# Nanobody design review: the DUF1653 domain-containing protein of Parabacteroides goldsteinii

Target sequence: MKHTKEQIEEIRNLLLERELADRVLSSTKTKGKYYLVLNVARDTLNPKGERSIIYIALFGNYDIWVMPEDVFYGSRKVDGINYPMFDYAIEDDEAMDAILSWYDYNKERNNLGDNDDNLKQSW

Starting nanobody, numbered sequentially along the chain: EVQLVESGGGLVQAGGSLRLSCAASGSTVSNRLVGWYRQAPGKQRVVVASIFRKGKLYYSNSVKGRFTISRDNAKNTVYLQMNSLKPEDTAVYYCWLVEDPPSSYWGQGTQVTVSS

Backbone model:
């Protein structure tokens, strides 16, 4: 864990307050891999077709991926038993830690260009 | 098909109490994330209280100490006991249940009006 228990509880509560608790997911196939659903999109070339889930991997390079909605929320069979592709991870402290790490990564990248020049121009 | 039916709303004077019920059918409330949200006129819907799948409770700061969320697994029902009600608690209250992805469900809402 890179973050404190207090930080983990704060981000969990924020996600719940913003109605985002059901967007934090874990892979049922690969232990310790977490994802965040960013949006649901339509294709301009096939606007009445199947929607796609836009989601981010909360590990590695933080790649943004797209998957058809019914595949993303579908199931896979293991020994004749259906398992969902993903499970909700809002209660997983490792998932919250991964979200905080993603925020830290983005904040660090954005802050490299943040200075007083923008503040002076705004006023 | 999952259905959530809220009841117990109404008009109450400030300082009074109400108990909201959310009866679930087609799914269970046990071992699931359940909660209450509310929406005041002209405002965004906000969380009031939740029970996480493992039983941890959450309360918004505006209701801590006054509201109590609970569930009765045998009756498949989630409750919100609201004490020391204030006019700012006036809202439509919605029950929320999170099943397996992508399945989450909202009730139709029940009106709570707190008069001064």
């Amino acid at each position: 864990m890179k973050h404190t228990k207090e930080q983990i509880e704060e981000i969990r509560n924020l996600l719940l307050e913003r109605e985002l608790a059901d967007r934090v997911l874990s892979s049922t196939k690969t232990k310790g891999k977490y994802y965040l659903v960013l949006n649901v999109a339509r294709d301009t070339l096939n606007p009445k077709g199947e929607r796609s889930i836009i989601y981010i991997a909360l590990f590695g390079n933080y790649d943004i991926w797209v998957m058809p909605e019914d595949v993303f929320y579908g199931s896979r069979k293991v020994d004749g038993i259906n398992y969902p592709m993903f499970d909700y991870a809002i209660e997983d402290d490792e998932a919250m830690d991964a979200i905080l790490s993603w925020y830290d990564y983005n904040k660090e990248r954005n802050n490299l260009g943040d200075n007083d020049d923008n503040l002076k121009q705004s006023w | 098909e999952v259905q959530l039916v809220e009841s117990g709303g109404g008009l109450v004077q400030a300082g009074g109490s109400l108990r909201l019920s959310c009866a679930a059918s087609g799914s269970t409330v046990s071992n699931r994330l359940v909660g209450w949200y509310r929406q005041a006129p002209g405002k965004q819907r906000v969380v009031v209280a939740s029970i996480f799948r493992k039983g941890k409770l959450y309360y918004s700061n505006s209701v801590k100490g006054r509201f109590t969320i609970s569930r009765d697994n045998a009756k498949n029902t989630v409750y919100l006991q609201m004490n020391s009600l204030k006019p700012e608690d006036t809202a439509v209250y919605y029950c929320w249940l999170v099943e397996d992805p992508p399945s989450s469900y909202w009730g139709q809402g029940t009106q709570v009006t707190v008069s001064s």

All structures and binding effects here are computed predictions, not measurements, and may be mistaken.

## The CDR2 strand and the base of CDR3

Scoring of p.Tyr58His against the target placed its predicted binding below that of the parent, the best design at the time. In the starting design, this CDR2 tyrosine lay against Asn13 and Leu16 of a target helix and hydrogen-bonded to Glu17. The histidine candidate had no reliable pose, but its smaller ring may have been unable to cover the leucine and reach the glutamate at once.

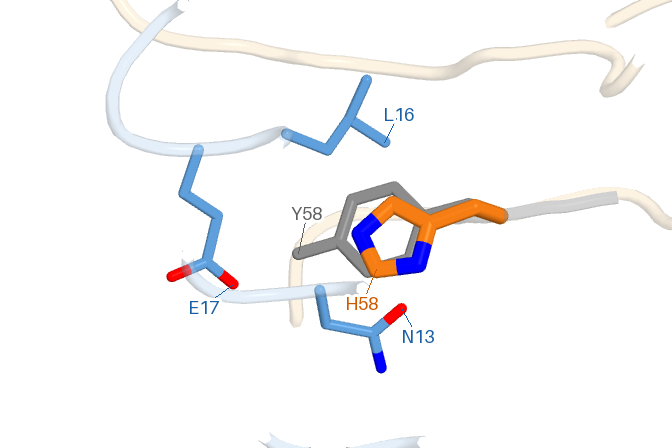
The p.Tyr58His variant laid onto the parent's pose near target Asn13, Leu16 and Glu17, with the old side chain gray, the new one orange and target residues blue. Throughout, dashed lines are the polar contacts of just the one model drawn; only those that persist from model to model count as bonds in the text.

It would seem that p.Ser50Leu + p.Ser104Ala left predicted affinity lower. Ser50 in CDR2 had only grazed target Leu16, while Ser104 in CDR3 had hydrogen-bonded to target Asp22. Alanine has no hydroxyl for that bond, and leucine may have crowded the helix. The complex could not be modelled with confidence, and neither substitution could be blamed alone.

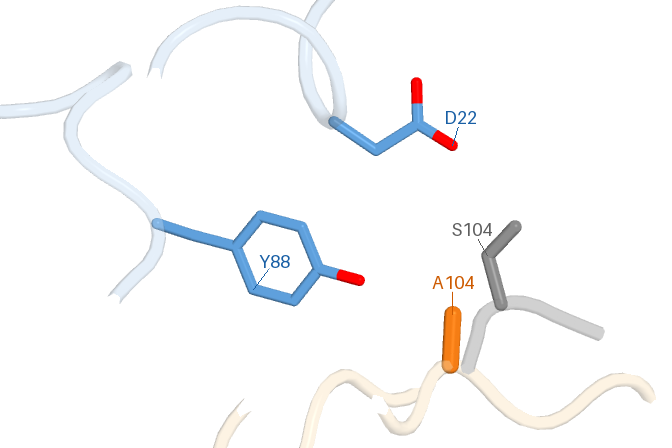
The p.Ser104Ala substitution with target Asp22 and Tyr88.

In the model, p.Tyr58Gln likely disfavored complex formation, and by a wide margin. Glutamine can donate a hydrogen bond, but it lacks the flat face that tyrosine had presented to target Asn13 and Leu16. No dependable pose emerged. Together with the histidine result, this suggested that polarity alone was insufficient here, and that a large ring with a hydroxyl reaching target Glu17 suited the site.

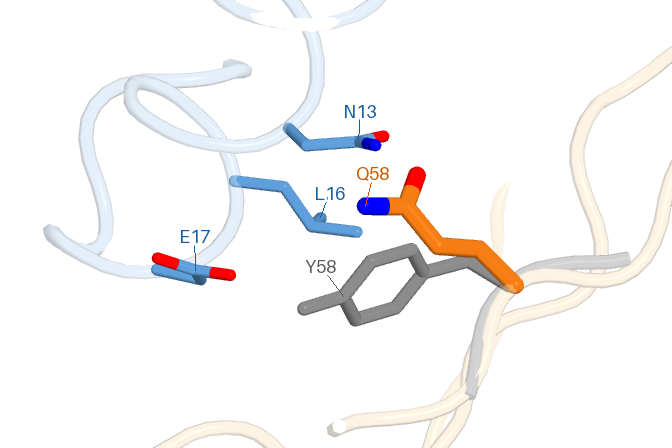
The p.Tyr58Gln variant laid onto the parent's pose near target Asn13, Leu16 and Glu17.

## The CDR3 loop and its neighbors

Judged against the parent, the p.Asp100Leu variant's predicted hold on the target was neither firmer nor looser. Asp100 in CDR3 had sat close to target Asp87, a pairing of like charges. Leucine removed that pairing and made a backbone hydrogen bond to target Tyr88, while binder Arg53 stopped packing against target Glu91. These changes may have offset one another, and the substitution was not kept.

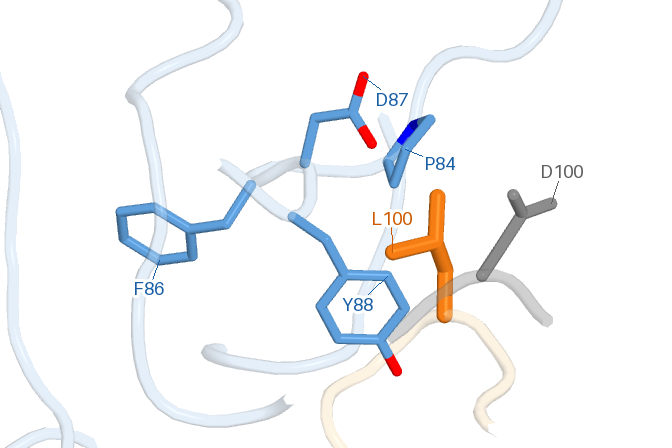
The p.Asp100Leu substitution with target Pro84, Phe86, Asp87 and Tyr88.

The p.Pro102Arg candidate was placed below the parent in predicted binding. Pro102, at the tip of CDR3, had rested on target Tyr73. The arginine could not be positioned reliably, but a long, charged side chain was plausibly a poor replacement for that compact nonpolar contact.

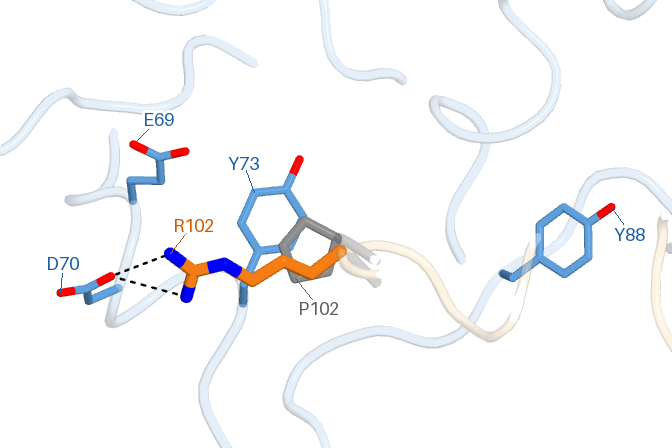
The p.Pro102Arg substitution with target Glu69, Asp70, Tyr73 and Tyr88.

With p.Leu33Ser + p.Pro101Leu, predicted affinity seemed much lower. Leu33 in CDR1 had made only glancing contact with target Ala21 and Ile90, whereas Pro101 had nestled among target Leu25, Tyr73, Asp87 and Tyr88. Losing the proline's close fit and rigid backbone was one possible cause. The pose was uncertain, however, and the serine could also have contributed.

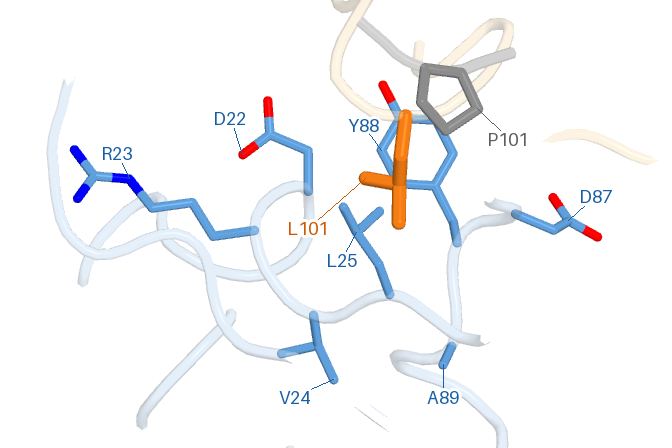
The p.Pro101Leu substitution, laid onto the parent's pose, with target Asp22, Arg23, Val24, Leu25, Asp87, Tyr88 and Ala89.

The pair p.Glu99Met + p.Pro102Ile was predicted to disfavor complex formation strongly. Glu99 in CDR3 had scarcely reached target Tyr88, and Pro102 had supplied the contact with target Tyr73. Isoleucine is nonpolar but branches next to the backbone, which may have been awkward at the loop tip. No trustworthy pose was available to check this, and the two effects could not be separated.

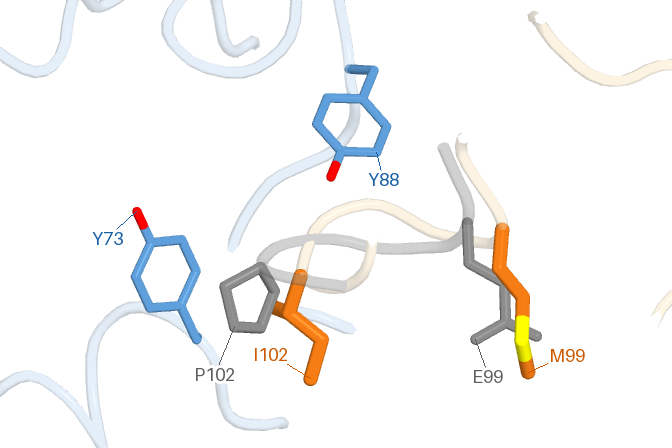
The p.Glu99Met + p.Pro102Ile substitutions with target Tyr73 and Tyr88.

## CDR2 and CDR3 around target Glu91 and Tyr73

Compared with the parent, the p.Phe52Arg variant's modelled hold was far looser. Phe52 in CDR2 had packed against target Arg12, Ile90 and Glu91, bridging the helix and a loop. The candidate yielded no convincing pose. Although arginine might have paired with Glu91, it probably gave up useful ring packing and brought a positive charge close to Arg12.

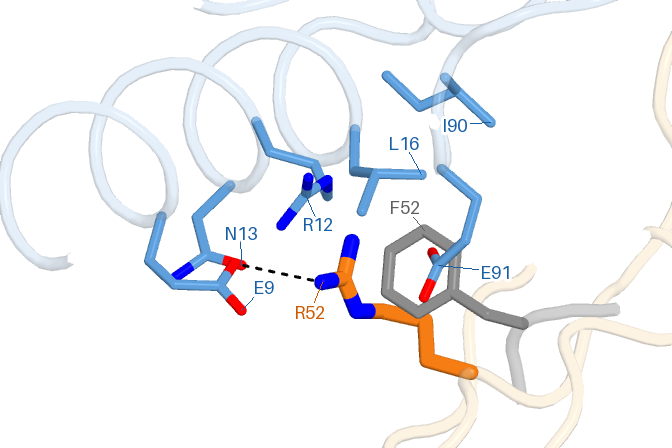
The p.Phe52Arg substitution with target Glu9, Arg12, Asn13, Leu16, Ile90 and Glu91.

Scoring put p.Pro102Ala far below the parent in predicted binding. Alanine offered less nonpolar surface to target Tyr73 than proline had, and it also freed the backbone. The pose was again unresolved, but the loop may have lost its constraint without gaining any packing in return.

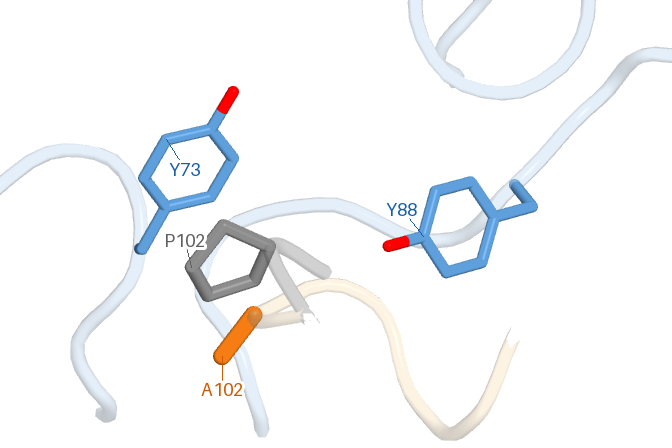
The p.Pro102Ala substitution with target Tyr73 and Tyr88.

It would seem that p.Glu99Leu + p.Ser103Lys left predicted affinity higher, and this candidate became the parent. Glu99 had been marginal to the interface, and Leu99 made no lasting target contact. Ser103 had hydrogen-bonded through its backbone to target Tyr88. Lys103 instead formed a salt bridge with target Glu69 and lay against Tyr73, using both its charged tip and its hydrocarbon stem.

Elsewhere, binder Leu33 and Arg53 gained packing on target Tyr88, and Arg53 added a hydrogen bond to it. Arg53 lost its salt bridge and packing with target Glu91, and binder Phe52 lost contact with target Ile90. Both substitutions made CDR3 less negative, which may have suited this acidic surface, but neither could take sole credit.

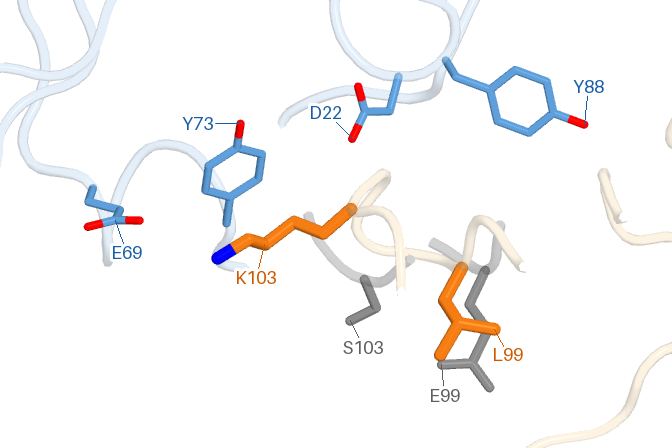
The p.Glu99Leu + p.Ser103Lys substitutions with target Asp22, Glu69, Tyr73 and Tyr88.

According to the model, p.Arg53His likely disfavored complex formation severely. Arg53 in CDR2 had formed a salt bridge with target Asp87, packed against and hydrogen-bonded to Tyr88, and bonded through its backbone to Glu91. Histidine is shorter and mostly uncharged at neutral pH, so it presumably could not reproduce the side-chain contacts. Its own placement remained uncertain.

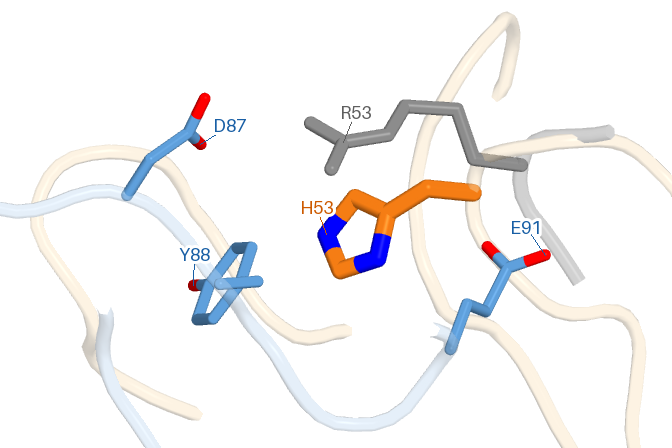
The p.Arg53His substitution with target Asp87, Tyr88 and Glu91.

Judged against the parent, the p.Lys103Thr variant's predicted grip was looser. The salt bridge to target Glu69 and the packing on Tyr73 both disappeared, leaving threonine only brushing Asp22. Binder Asp100 also lost a contact with target Pro84. Since Leu99 was unchanged, this showed that the lysine mattered in this parent, probably through its reach and charge.

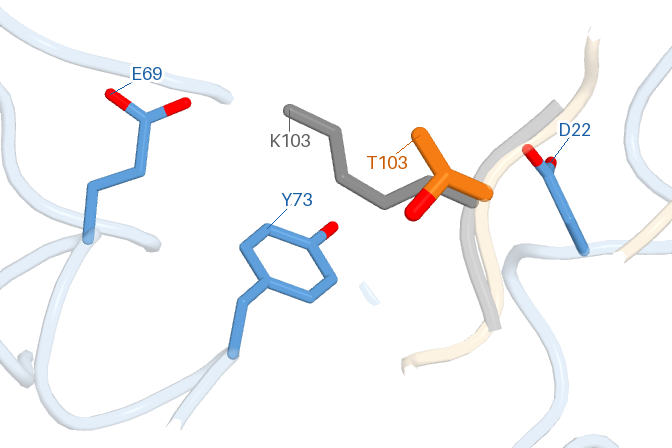
The p.Lys103Thr substitution with target Asp22, Glu69 and Tyr73.

## The CDR3 tip and the adjoining loops

Scoring of p.Pro101Met placed its predicted binding far below the parent's. Pro101 had been resting on target Tyr73. Methionine kept that contact, reached Gly74 and made a backbone hydrogen bond to Tyr88. Binder Phe52, Lys54 and Pro102 gained packing too, while binder Leu33, Trp96 and Asp100 lost theirs on target Tyr88, Ala21 and Pro84, respectively. These exchanges did not explain so large a drop. The proline may have been holding the loop in shape, which would also fit the earlier candidate with leucine here.

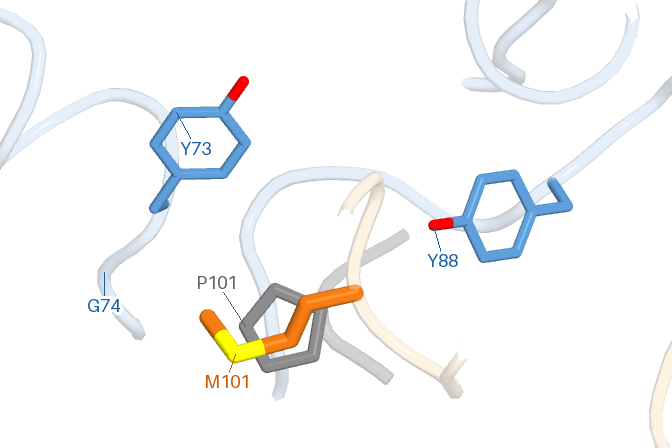
The p.Pro101Met substitution with target Tyr73, Gly74 and Tyr88.

The p.Pro102Leu substitution appeared to leave predicted affinity higher, and it was carried forward. In the parent, Pro102 had lain against target Leu25, Phe86, Asp87 and Tyr88. Leucine occupied a different, largely nonpolar site formed by target Arg23, Val37, Ile53 and Phe72, and its backbone hydrogen-bonded to the backbone of Asp22. Binder Pro101 moved from target Tyr73 to Leu25 and Phe72, and binder Arg53 regained its salt bridge with target Glu91. The Lys103 salt bridge to target Glu69 was lost, as was the Asp100 contact with target Pro84.

Leucine's length and more distant branch may have let it fill a site unsuited to short alanine, charged arginine or differently branched isoleucine. That comparison was tentative, because those residues were tried in the starting design, isoleucine alongside another substitution.

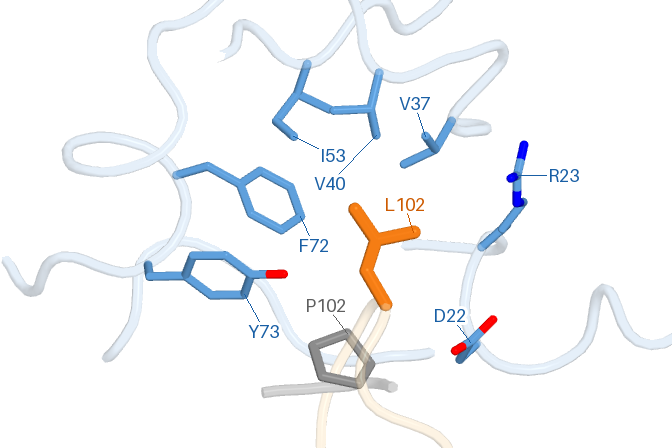
The p.Pro102Leu substitution, with the old binder laid onto the new pose, near target Asp22, Arg23, Val37, Val40, Ile53, Phe72 and Tyr73.

The combination p.Leu33Asn + p.Phe52Tyr was expected to disfavor complex formation heavily. Leu33 had packed on target Tyr88 and bonded to it through the backbone, while Phe52 had lain among target Arg12, Leu16, Ile90 and Glu91. Both substitutions put polar groups into packing positions, where shedding water may have been costly. The pose was unreliable, and the individual contributions remained unknown.

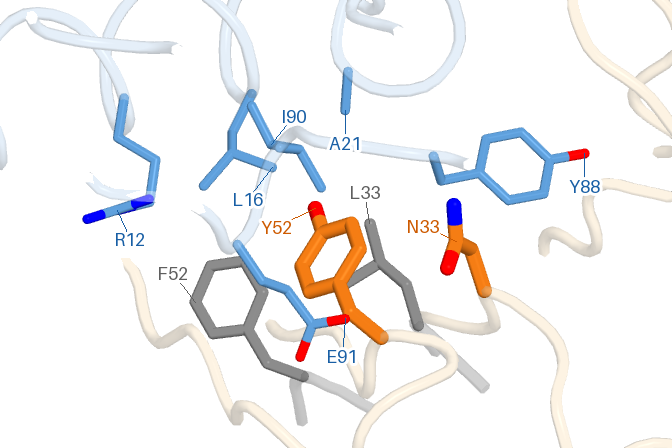
The p.Leu33Asn + p.Phe52Tyr substitutions with target Arg12, Leu16, Ala21, Tyr88, Ile90 and Glu91.

Relative to the parent, the p.Lys103Asp variant's computed hold was much looser. By then Lys103 had no salt bridge, but it packed on target Tyr73 and made a backbone hydrogen bond to Asp22. No credible pose was found for aspartate. Like threonine, it lacked the long stem, and it probably added repulsion from target Asp22 and Glu69, which would fit the larger penalty.

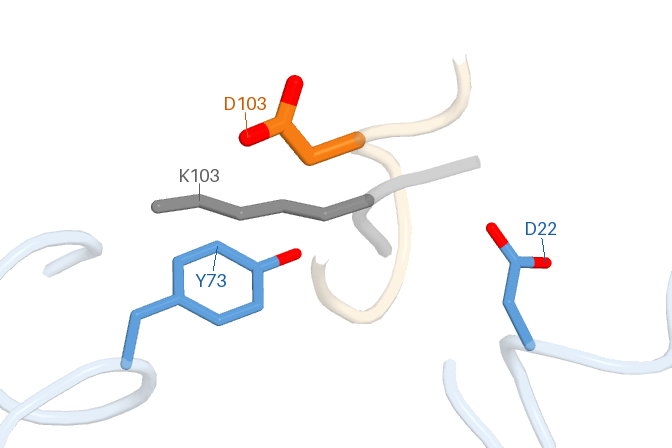
The p.Lys103Asp substitution with target Asp22 and Tyr73.

Scoring of p.Asp100Gly placed its predicted binding above the parent's, and it was retained. Aspartate and glycine alike only skimmed target Asp22 and Tyr88, so the changes lay elsewhere. Binder Leu102 gained packing and a backbone hydrogen bond with target Tyr73, and binder Tyr58 recovered its bond to target Glu17. Binder Val98 and Lys103 lost packing on target Asp22 and Tyr73, respectively. Leucine had removed the same charge without benefit in the starting design, so glycine may have helped by giving the reshaped loop freedom to settle.

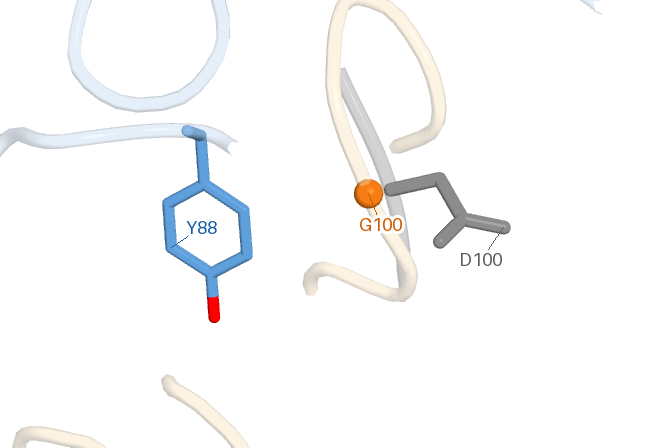
The p.Asp100Gly substitution with target Tyr88.

## The interface as a whole

The best design carried p.Glu99Leu + p.Asp100Gly + p.Pro102Leu + p.Ser103Lys, all in CDR3. Its interface was modelled with confidence, and its predicted binding was far better than the starting design's.

Final sequence: EVQLVESGGGLVQAGGSLRLSCAASGSTVSNRLVGWYRQAPGKQRVVVASIFRKGKLYYSNSVKGRFTISRDNAKNTVYLQMNSLKPEDTAVYYCWLVLGPLKSYWGQGTQVTVSS

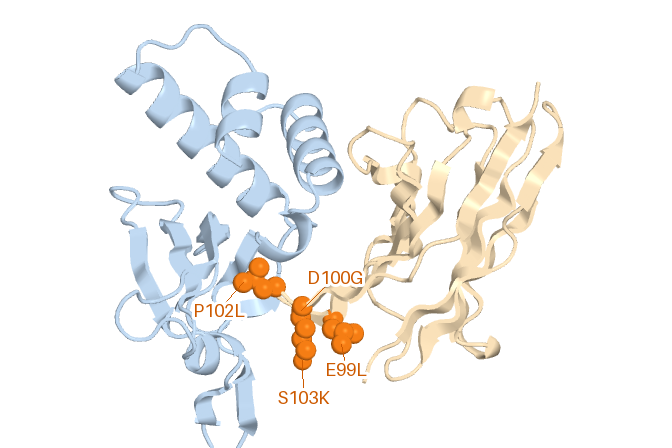
The whole final complex, with the target pale blue, the binder pale orange and side chains that differ from the start shown as orange spheres.

Along the target helix and the adjacent loop, the predictions favored keeping binder Phe52 between target Arg12 and Ile90, Tyr58 over target Leu16 and Glu17, and the long, positive Arg53 near target Asp87, Tyr88 and Glu91. Leu33 supplied nonpolar packing on target Tyr88. Binder Tyr37, Arg45, Val47, Trp96 and Trp106 covered the target from Leu16 to Ala21, and Lys56 paired with target Glu9, but none of these was varied.

In CDR3, the predictions favored a flexible Gly100, a rigid Pro101 against target Leu25 and Tyr88, and Leu102 filling the site at target Val37, Ile53 and Phe72. A long, basic residue suited binder position 103, and Ser104 supplied a hydrogen bond to target Asp22. They argued against replacing the CDR2 aromatics with smaller polar or charged residues, shortening Arg53, exchanging Pro101 for a flexible chain, or placing an acid at binder position 103 beside this already acidic surface.